The starting design was an 80-residue helical minibinder, modelled against adenosine kinase, the enzyme that phosphorylates adenosine to AMP.

Target sequence: MRRSAEAPRAKKPKLRDEPGRLSENVLFGMGNPLLDICAVVDKDFLDKYGLKPNDQILAEEKHKELFEELVKKFKVEYHAGGSTQNSVKVAQWMIQFPHKAATFFGCIGTDKFGEILKRKTEEAHVDAHYYEQSEEPTGTCAACITSDNRSLIANLAAANCYKKENHLDVEKNWKLVEKAKVYYIAGFFLTVSPESIMKVAIQASANNKIFTLNLSAPFISQFYKDQLMEVMPYVDVLFGNETEAASFAREQGFETEDIEEIARKTQALKKANPKRPRVVVITQGKDDTIMATENEVRTFPVLISDQSEIVDTNGAGDAFVGGFLSQLVYERPLTECIRAGHYAASVIIKRSGCTFPEKPDFK

Starting binder: GMEEFVDLIWELLRLQRDAKDPAVKDKIRIAARDQGFNFYLGENNPGASPEFYEEHVRQLIRMAKRALRRLRRAVREAER

The two are predicted to dock like this:
Amino acid sequence: MRRSAEAPRAKKPKLRDEPGRLSENVLFGMGNPLLDICAVVDKDFLDKYGLKPNDQILAEEKHKELFEELVKKFKVEYHAGGSTQNSVKVAQWMIQFPHKAATFFGCIGTDKFGEILKRKTEEAHVDAHYYEQSEEPTGTCAACITSDNRSLIANLAAANCYKKENHLDVEKNWKLVEKAKVYYIAGFFLTVSPESIMKVAIQASANNKIFTLNLSAPFISQFYKDQLMEVMPYVDVLFGNETEAASFAREQGFETEDIEEIARKTQALKKANPKRPRVVVITQGKDDTIMATENEVRTFPVLISDQSEIVDTNGAGDAFVGGFLSQLVYERPLTECIRAGHYAASVIIKRSGCTFPEKPDFK
Amino acid sequence: GMEEFVDLIWELLRLQRDAKDPAVKDKIRIAARDQGFNFYLGENNPGASPEFYEEHVRQLIRMAKRALRRLRRAVREAER
Repeated sequence: MRRSAEAPRAKKPKLRDEPGRLSENVLFGMGNPLLDICAVVDKDFLDKYGLKPNDQILAEEKHKELFEELVKKFKVEYHAGGSTQNSVKVAQWMIQFPHKAATFFGCIGTDKFGEILKRKTEEAHVDAHYYEQSEEPTGTCAACITSDNRSLIANLAAANCYKKENHLDVEKNWKLVEKAKVYYIAGFFLTVSPESIMKVAIQASANNKIFTLNLSAPFISQFYKDQLMEVMPYVDVLFGNETEAASFAREQGFETEDIEEIARKTQALKKANPKRPRVVVITQGKDDTIMATENEVRTFPVLISDQSEIVDTNGAGDAFVGGFLSQLVYERPLTECIRAGHYAASVIIKRSGCTFPEKPDFK
Repeated sequence: GMEEFVDLIWELLRLQRDAKDPAVKDKIRIAARDQGFNFYLGENNPGASPEFYEEHVRQLIRMAKRALRRLRRAVREAER
């Protein structure tokens, strides 16, 4: 007796916008949740707190009243922020459906800012699971806007309190981690919980899943070199910009300032899962993006349609990663991941703050 | 210069690794992180001329040396 189990007829190529194909929690991110507090302020406010119009600083004792006064005195806009959380939000926005395709873990306070942050993340359709604690307030970043200038004041606070044993190891949370196929963590988180990063990275590698990391800032490769190099064998896609790559190369003793050669040497570093050769992706602002794979180093031009439309370049790097990850979860070609990253970054630089239209028009 | 600052941050991280008291370890970790961020933020300051950057690094070196002295004392006292 023969029963036909014949394969389906040849299918048409799939369209990029087939949202029902992904599972919830397919993309996992972990990092520093910050509440971005944006306001147009006046010179007297900057002077009071000793701020220059374009400062980028960590909050000090003299700034302890800054955040409450900002909210009290000015009209503020709130956004969910932090490098990993930004990228996860962008990825979810590019995916559209299902909602909660992206998961986010981080630590916040049990305060008003923490409640706002949770609401803003929920509005972005991200499945955020925060560890909430009362010892430190929710992390914030104030963006004080005067004319065309922006002063940034960050207070990491509760974000710094994430501990593997208190949250990641909890059974229901770990099950969410295990549901993912693609993992992303910004290198800033190496300063908080390298052991959490390692647990996620090892699990991804052991199950032939995709673990991705961002160099994040030059000081990460300088001061957290041991932690970075411990996780590096598990990194399937490494992101960074040209200054971060140069810093990394100096710390590794590559003896070159050629970004293409840096990408190639970084790609070739020891790898734990040989089934997934490393991919290194180095952005260079408006200059070509460089991608090193096991077989080649390629360059990809950044297409900017109109320079006069540039409003704010903050968050462009996070948006690039988000766009890239939005295609990677579909297992699309790396060339499509790059193109999506450039698209997402192009949307961000044309807007004030890290904001998006309701729907992408990525084709 | 810059190499001295990097060495001081590595000293903080080594002290953090070797400290036994979890509260002291955490204070050292935060101190090392804050110096890394302060360096990063100074490097990205729009007014950062070479002269400004050199003075910023000298300031960070002084701060890191003071932090090391204080935190080494705290480690010794916590382990008595």

The binder's first helix gathered Val6, Ile9, Trp10 and Leu13 around target Phe223. Its second helix laid Phe37, Tyr40 and Leu41 across a largely hydrophobic surface that included target Leu58, Leu156, Phe188 and Phe219, while binder Arg29 and Arg33 added hydrogen bonds nearby.

Every structure and binding outcome here was predicted from a model, and none was measured. Each step mutated the best design so far, called the parent.

## Step 1: Q16H and R33A

The model said Q16H with R33A greatly weakened the interface. Binder Arg33 had rested against target Leu156 and Thr191 and hydrogen-bonded to Asn160, whereas binder Gln16 had no stable contact. The variant could not be placed reliably, and neither mutation could be blamed alone.

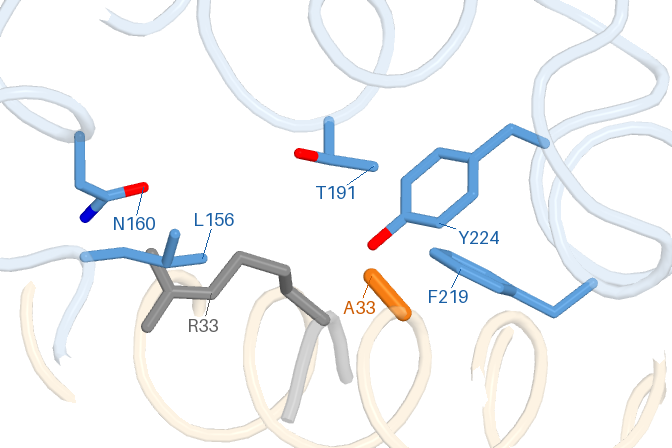
R33A overlaid on the parent's pose near target Leu156, Asn160 and Thr191, with the old side chain gray, the new one orange and target residues blue. Dashes in these pictures mark polar contacts in a single prediction; the text follows the consensus of the predictions, so the two can differ.

## Step 2: F37L

Modelled with the target, F37L appeared to be a much weaker binder. Binder Phe37 had nestled among target Leu58, Leu156, Phe188 and Phe219, and leucine gave no trustworthy pose. Since leucine is also hydrophobic, this patch probably needed the size or flat face of a ring.

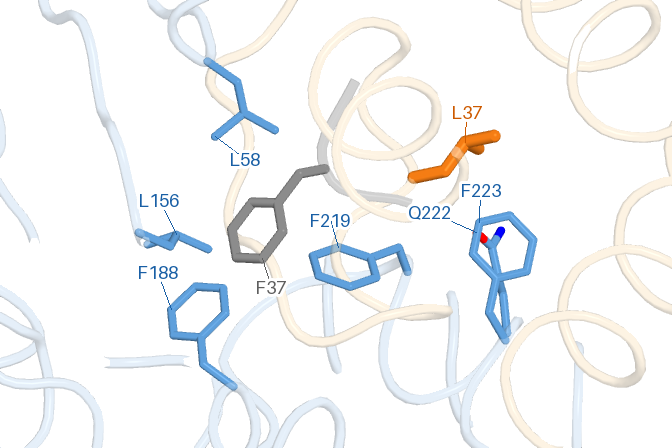
F37L overlaid on the parent's pose among target Leu58, Leu156, Phe188 and Phe219.

## Step 3: N44T and F52Q

The N44T, F52Q variant was predicted to perform far better than the parent, and replaced it. Binder Asn44 had only grazed target Gln56, but threonine hydrogen-bonded to it through both side chain and backbone. On the third helix, where Phe52 had no lasting contact, Gln52 met target Lys52 and hydrogen-bonded to Asn54.

The binder also shifted, gaining a salt bridge from its Asp26 to target Lys163. Well-placed polar groups seemed to suit the target around Asn54 and Gln56, though the two mutations' contributions could not be separated.

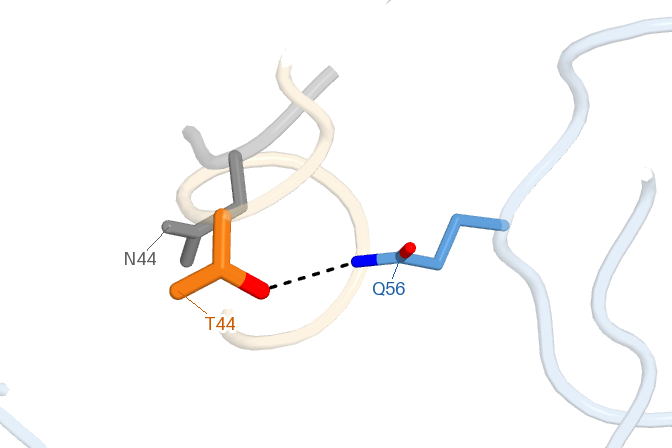
N44T beside target Gln56.

## Step 4: D26P and E43D

With D26P and E43D, predicted binding went sharply downward. Binder Asp26 had paired with target Lys163, while binder Glu43 only brushed target Pro218. No dependable pose emerged. Proline removes the charge and can disrupt a helix, making it a plausible but unconfirmed cause.

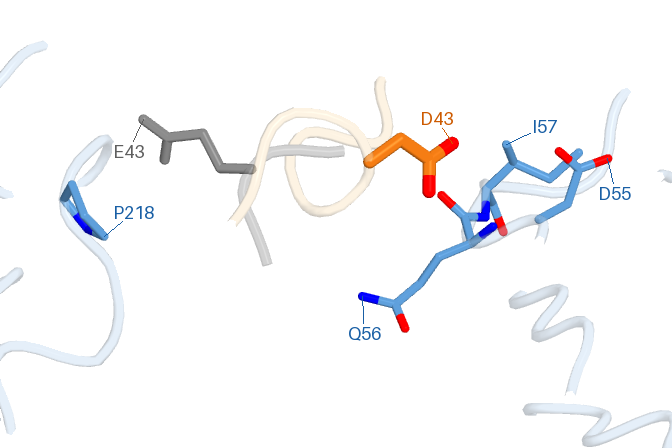
E43D overlaid on the parent's pose near target Gln56 and Pro218.

## Step 5: I9V and Q52Y

The model suggested that I9V with Q52Y severely hindered recognition of the target. Valine shortened a side chain that had leaned on target Phe223, and tyrosine replaced the amide that bonded to target Asn54. Either could have mattered, but the complex was too uncertain to inspect.

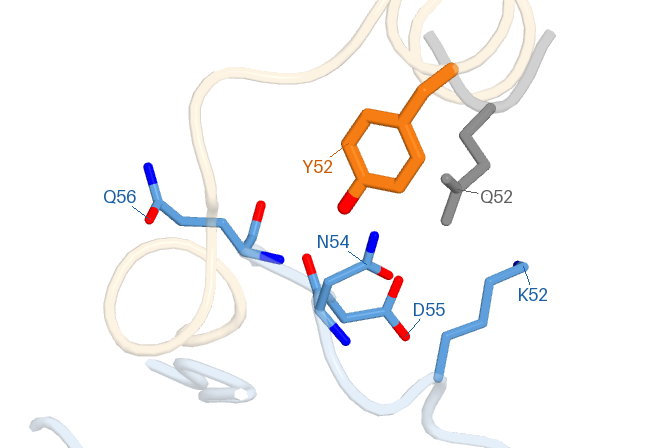
Q52Y overlaid on the parent's pose near target Lys52 and Asn54.

## Step 6: D26Y and G36F

According to the model, D26Y with G36F weakened the interface. Binder Phe36 reached target Phe219, Phe223 and Tyr224, where glycine had made almost no contact. However, Tyr26 gave up the salt bridge to target Lys163, and binder Leu13 lost target Tyr224. The added aromatic packing apparently did not cover these losses.

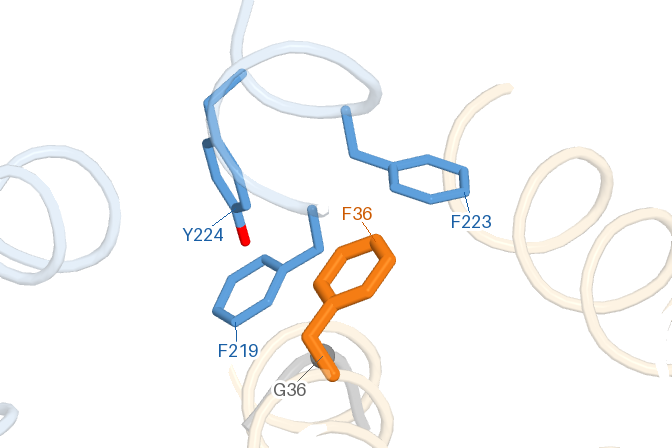
G36F beside target Phe219, Phe223 and Tyr224.

## Step 7: V6I and H56N

The modelled V6I, H56N variant looked like a far weaker binder. Binder Asn56 settled against target Gln56, which histidine had only skimmed, but the pose moved. Binder positions 6 and 10 both left target Phe223, and the salt bridge to target Lys163 broke. That rearrangement probably outweighed the new contacts.

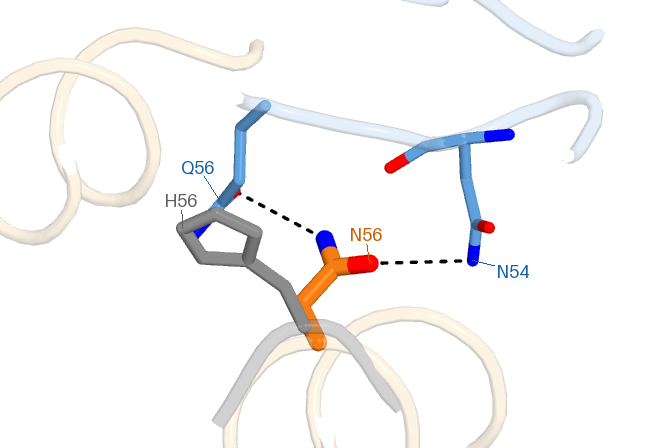
H56N near target Asn54 and Gln56, with the old binder overlaid on the new pose.

## Step 8: L60A

L60A was predicted to outperform the parent and was carried forward. Neither leucine nor alanine at this third-helix position touched the target consistently, so direct contacts did not explain the gain. Elsewhere, binder Arg29 picked up target Val192 and binder Phe39 reached target Phe223, perhaps because the helices settled differently.

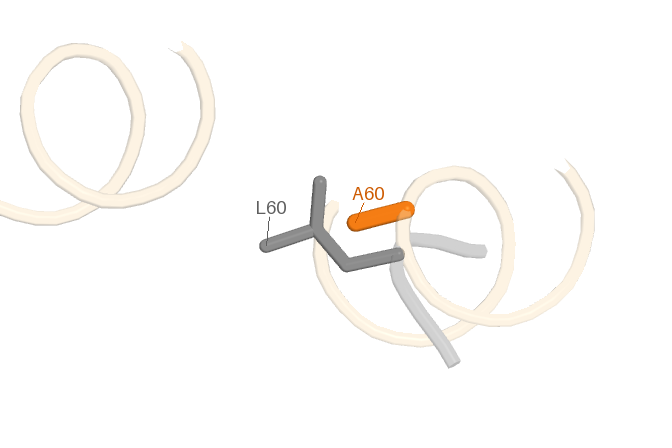
L60A, with no target residue close enough to draw.

## Step 9: L41A

L41A sent computed binding steeply downward. Binder Leu41 had covered target Gln56, Ile57 and Leu58 and made a backbone hydrogen bond to Gln56. Alanine hardly reached that strand and the pose shifted, suggesting that a long hydrophobic side chain helped seat the helix.

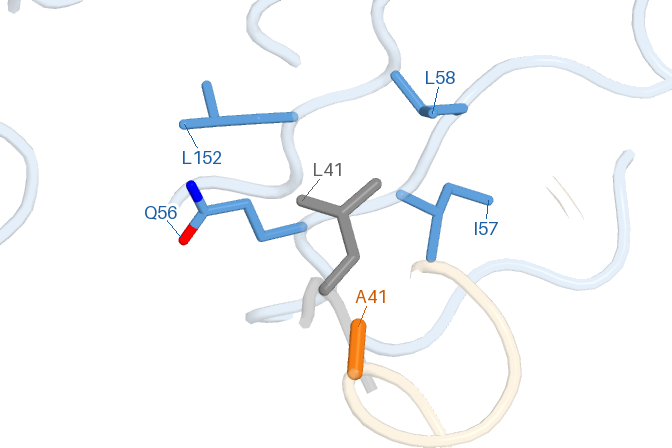
L41A beside target Gln56, Ile57 and Leu58.

## Step 10: F37Y

The model suggested that F37Y had little effect on recognition, so the parent stayed. Tyrosine kept the packing against target Leu156 and Phe188, though not Leu58. Alongside F37L, this pointed to the aromatic ring as the important feature, with a hydroxyl tolerated.

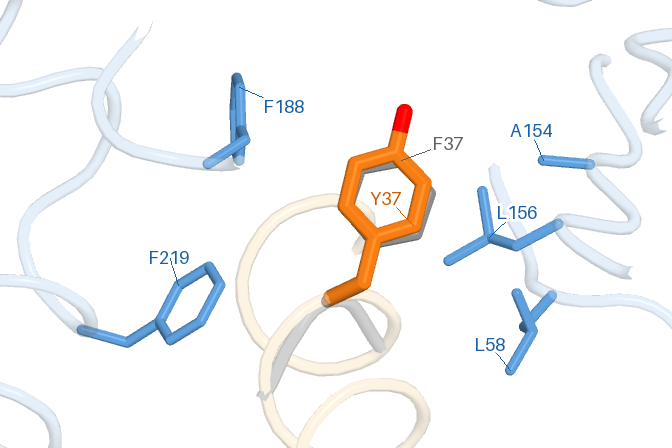
F37Y among target Leu58, Leu156 and Phe188.

## Step 11: R33A and F39K

The model said R33A with F39K strengthened the interface, and both were kept. Binder Ala33 still touched target Thr191 but lost arginine's hydrogen bonds. Binder Lys39 retained target Phe223 while giving up Phe219.

These reduced contacts did not explain the improvement. R33A had also appeared in step 1, so its companion mutation or the different parent probably accounted for the opposite result.

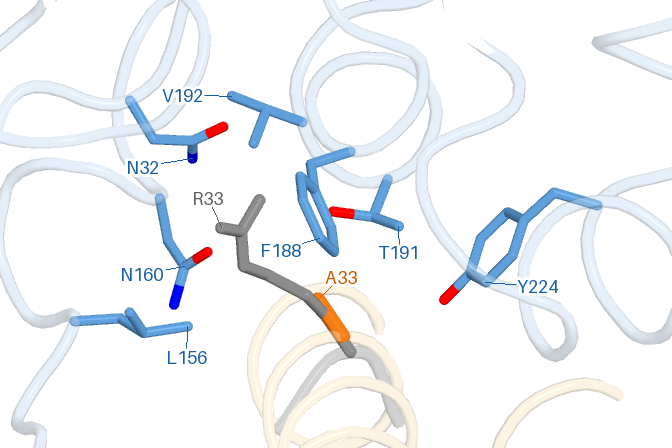
R33A near target Asn160, Thr191 and Tyr224.

## Step 12: V6I and Q59R

In the modelled complex, V6I with Q59R seemed about equal as a binder, and was not kept. Binder Ile6 held target Phe223 this time, and binder Arg59 formed a salt bridge with target Glu60. Such bridges often gain little when water competes for the charges, which may have applied here.

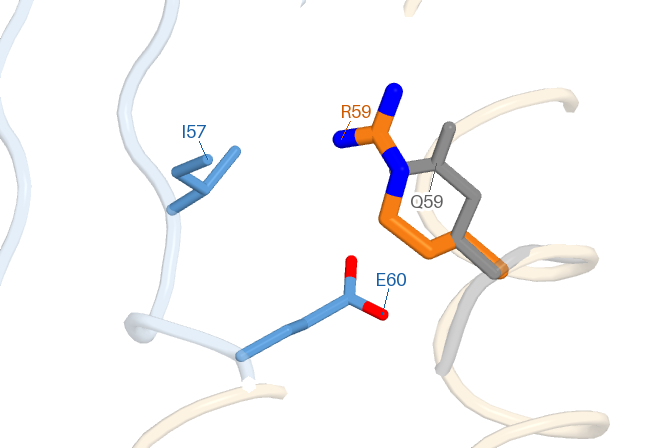
Q59R beside target Ile57 and Glu60.

## Step 13: G36K and N38V

The G36K, N38V variant was predicted to perform far worse than the parent. Binder Lys36 lay against target Phe219, Phe223 and Tyr224, while binder Val38 lost asparagine's hydrogen bond to the backbone of target Leu58. As in step 6, enlarging position 36 coincided with binder Leu13 losing Tyr224. This hinted at crowding, although neither step isolated it.

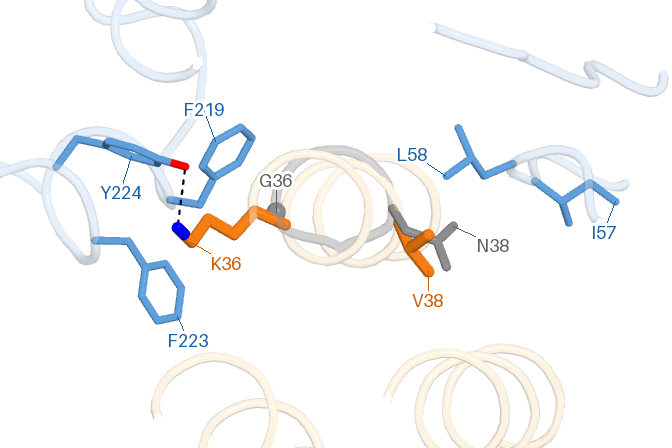
G36K and N38V near target Leu58, Phe219, Phe223 and Tyr224.

## Step 14: D26L and D34E

For D26L with D34E, expected binding fell a long way. Binder Asp26 had paired with target Lys163, and binder Asp34 had touched target Leu58 and hydrogen-bonded to Asn160. Neither replacement held a contact, and the binder moved. The lost charge, glutamate's extra length or both may have been responsible.

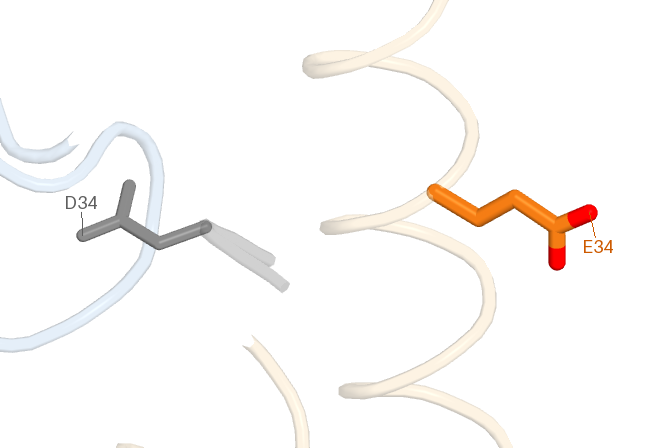
D34E with the old binder overlaid on the new pose and no target residue near enough to draw.

## Step 15: L41M and M63I

The model suggested that L41M with M63I left recognition about unchanged, and the parent stayed. Binder Met41 preserved leucine's contacts and added target Ala154, while binder Ile63 sat against target Glu60 as methionine had. This fitted the idea that position 41 needed hydrophobic bulk more than one exact shape.

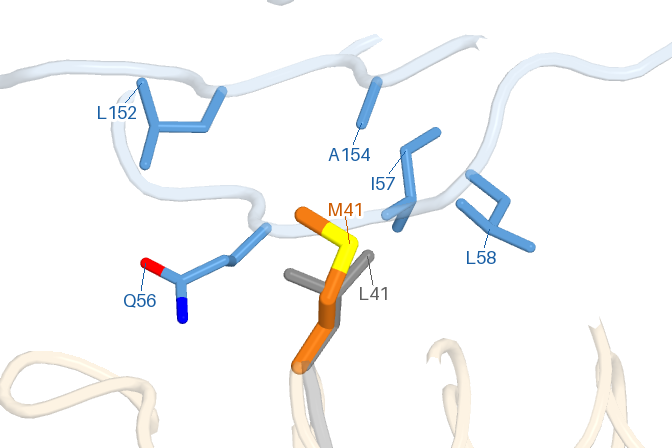
L41M beside target Gln56, Ile57, Leu58 and Ala154.

## The best design

The step 11 design ranked highest, with predicted binding far better than the start's. It carried R33A, F39K, N44T, F52Q and L60A.

Final binder: GMEEFVDLIWELLRLQRDAKDPAVKDKIRIAAADQGFNKYLGETNPGASPEQYEEHVRQAIRMAKRALRRLRRAVREAER

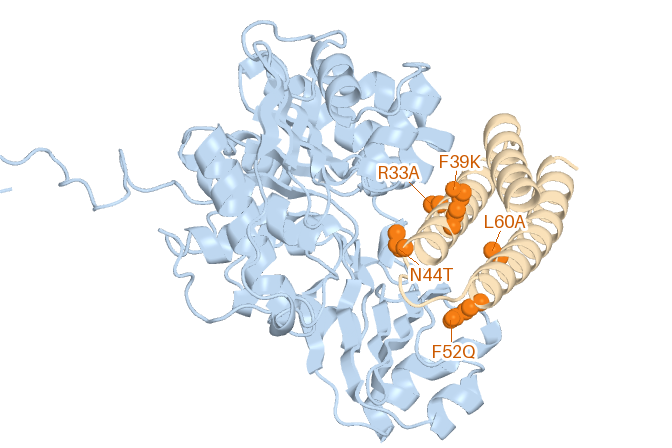
The final complex, with the target pale blue, the binder pale orange and side chains that differ from the start as orange spheres.

## What this target wanted

The predictions favored a hydrophobic centre on the binder's second helix: an aromatic ring at 37 against target Leu156 and Phe188, and leucine or methionine at 41 along target Gln56 to Leu58. Binder Tyr40 and the first-helix cluster around target Phe223 extended that surface, though none of these was varied alone.

Around it, they favored matched polar groups. Binder Thr44 and Gln52 bonded to target Gln56 and Asn54, and binder Asp26, Asp34 and Asn38 met target Lys163, Asn160 and the Leu58 backbone, respectively. The evidence for these came from paired mutations. Alanine was preferred to leucine at binder position 60, and Ala33 was favored together with Lys39.

The models argued against shrinking binder positions 37 or 41 and, less directly, against enlarging Gly36 or removing the charge at 26. Extra contacts alone were a poor guide to predicted binding, especially when existing ones were lost along the way.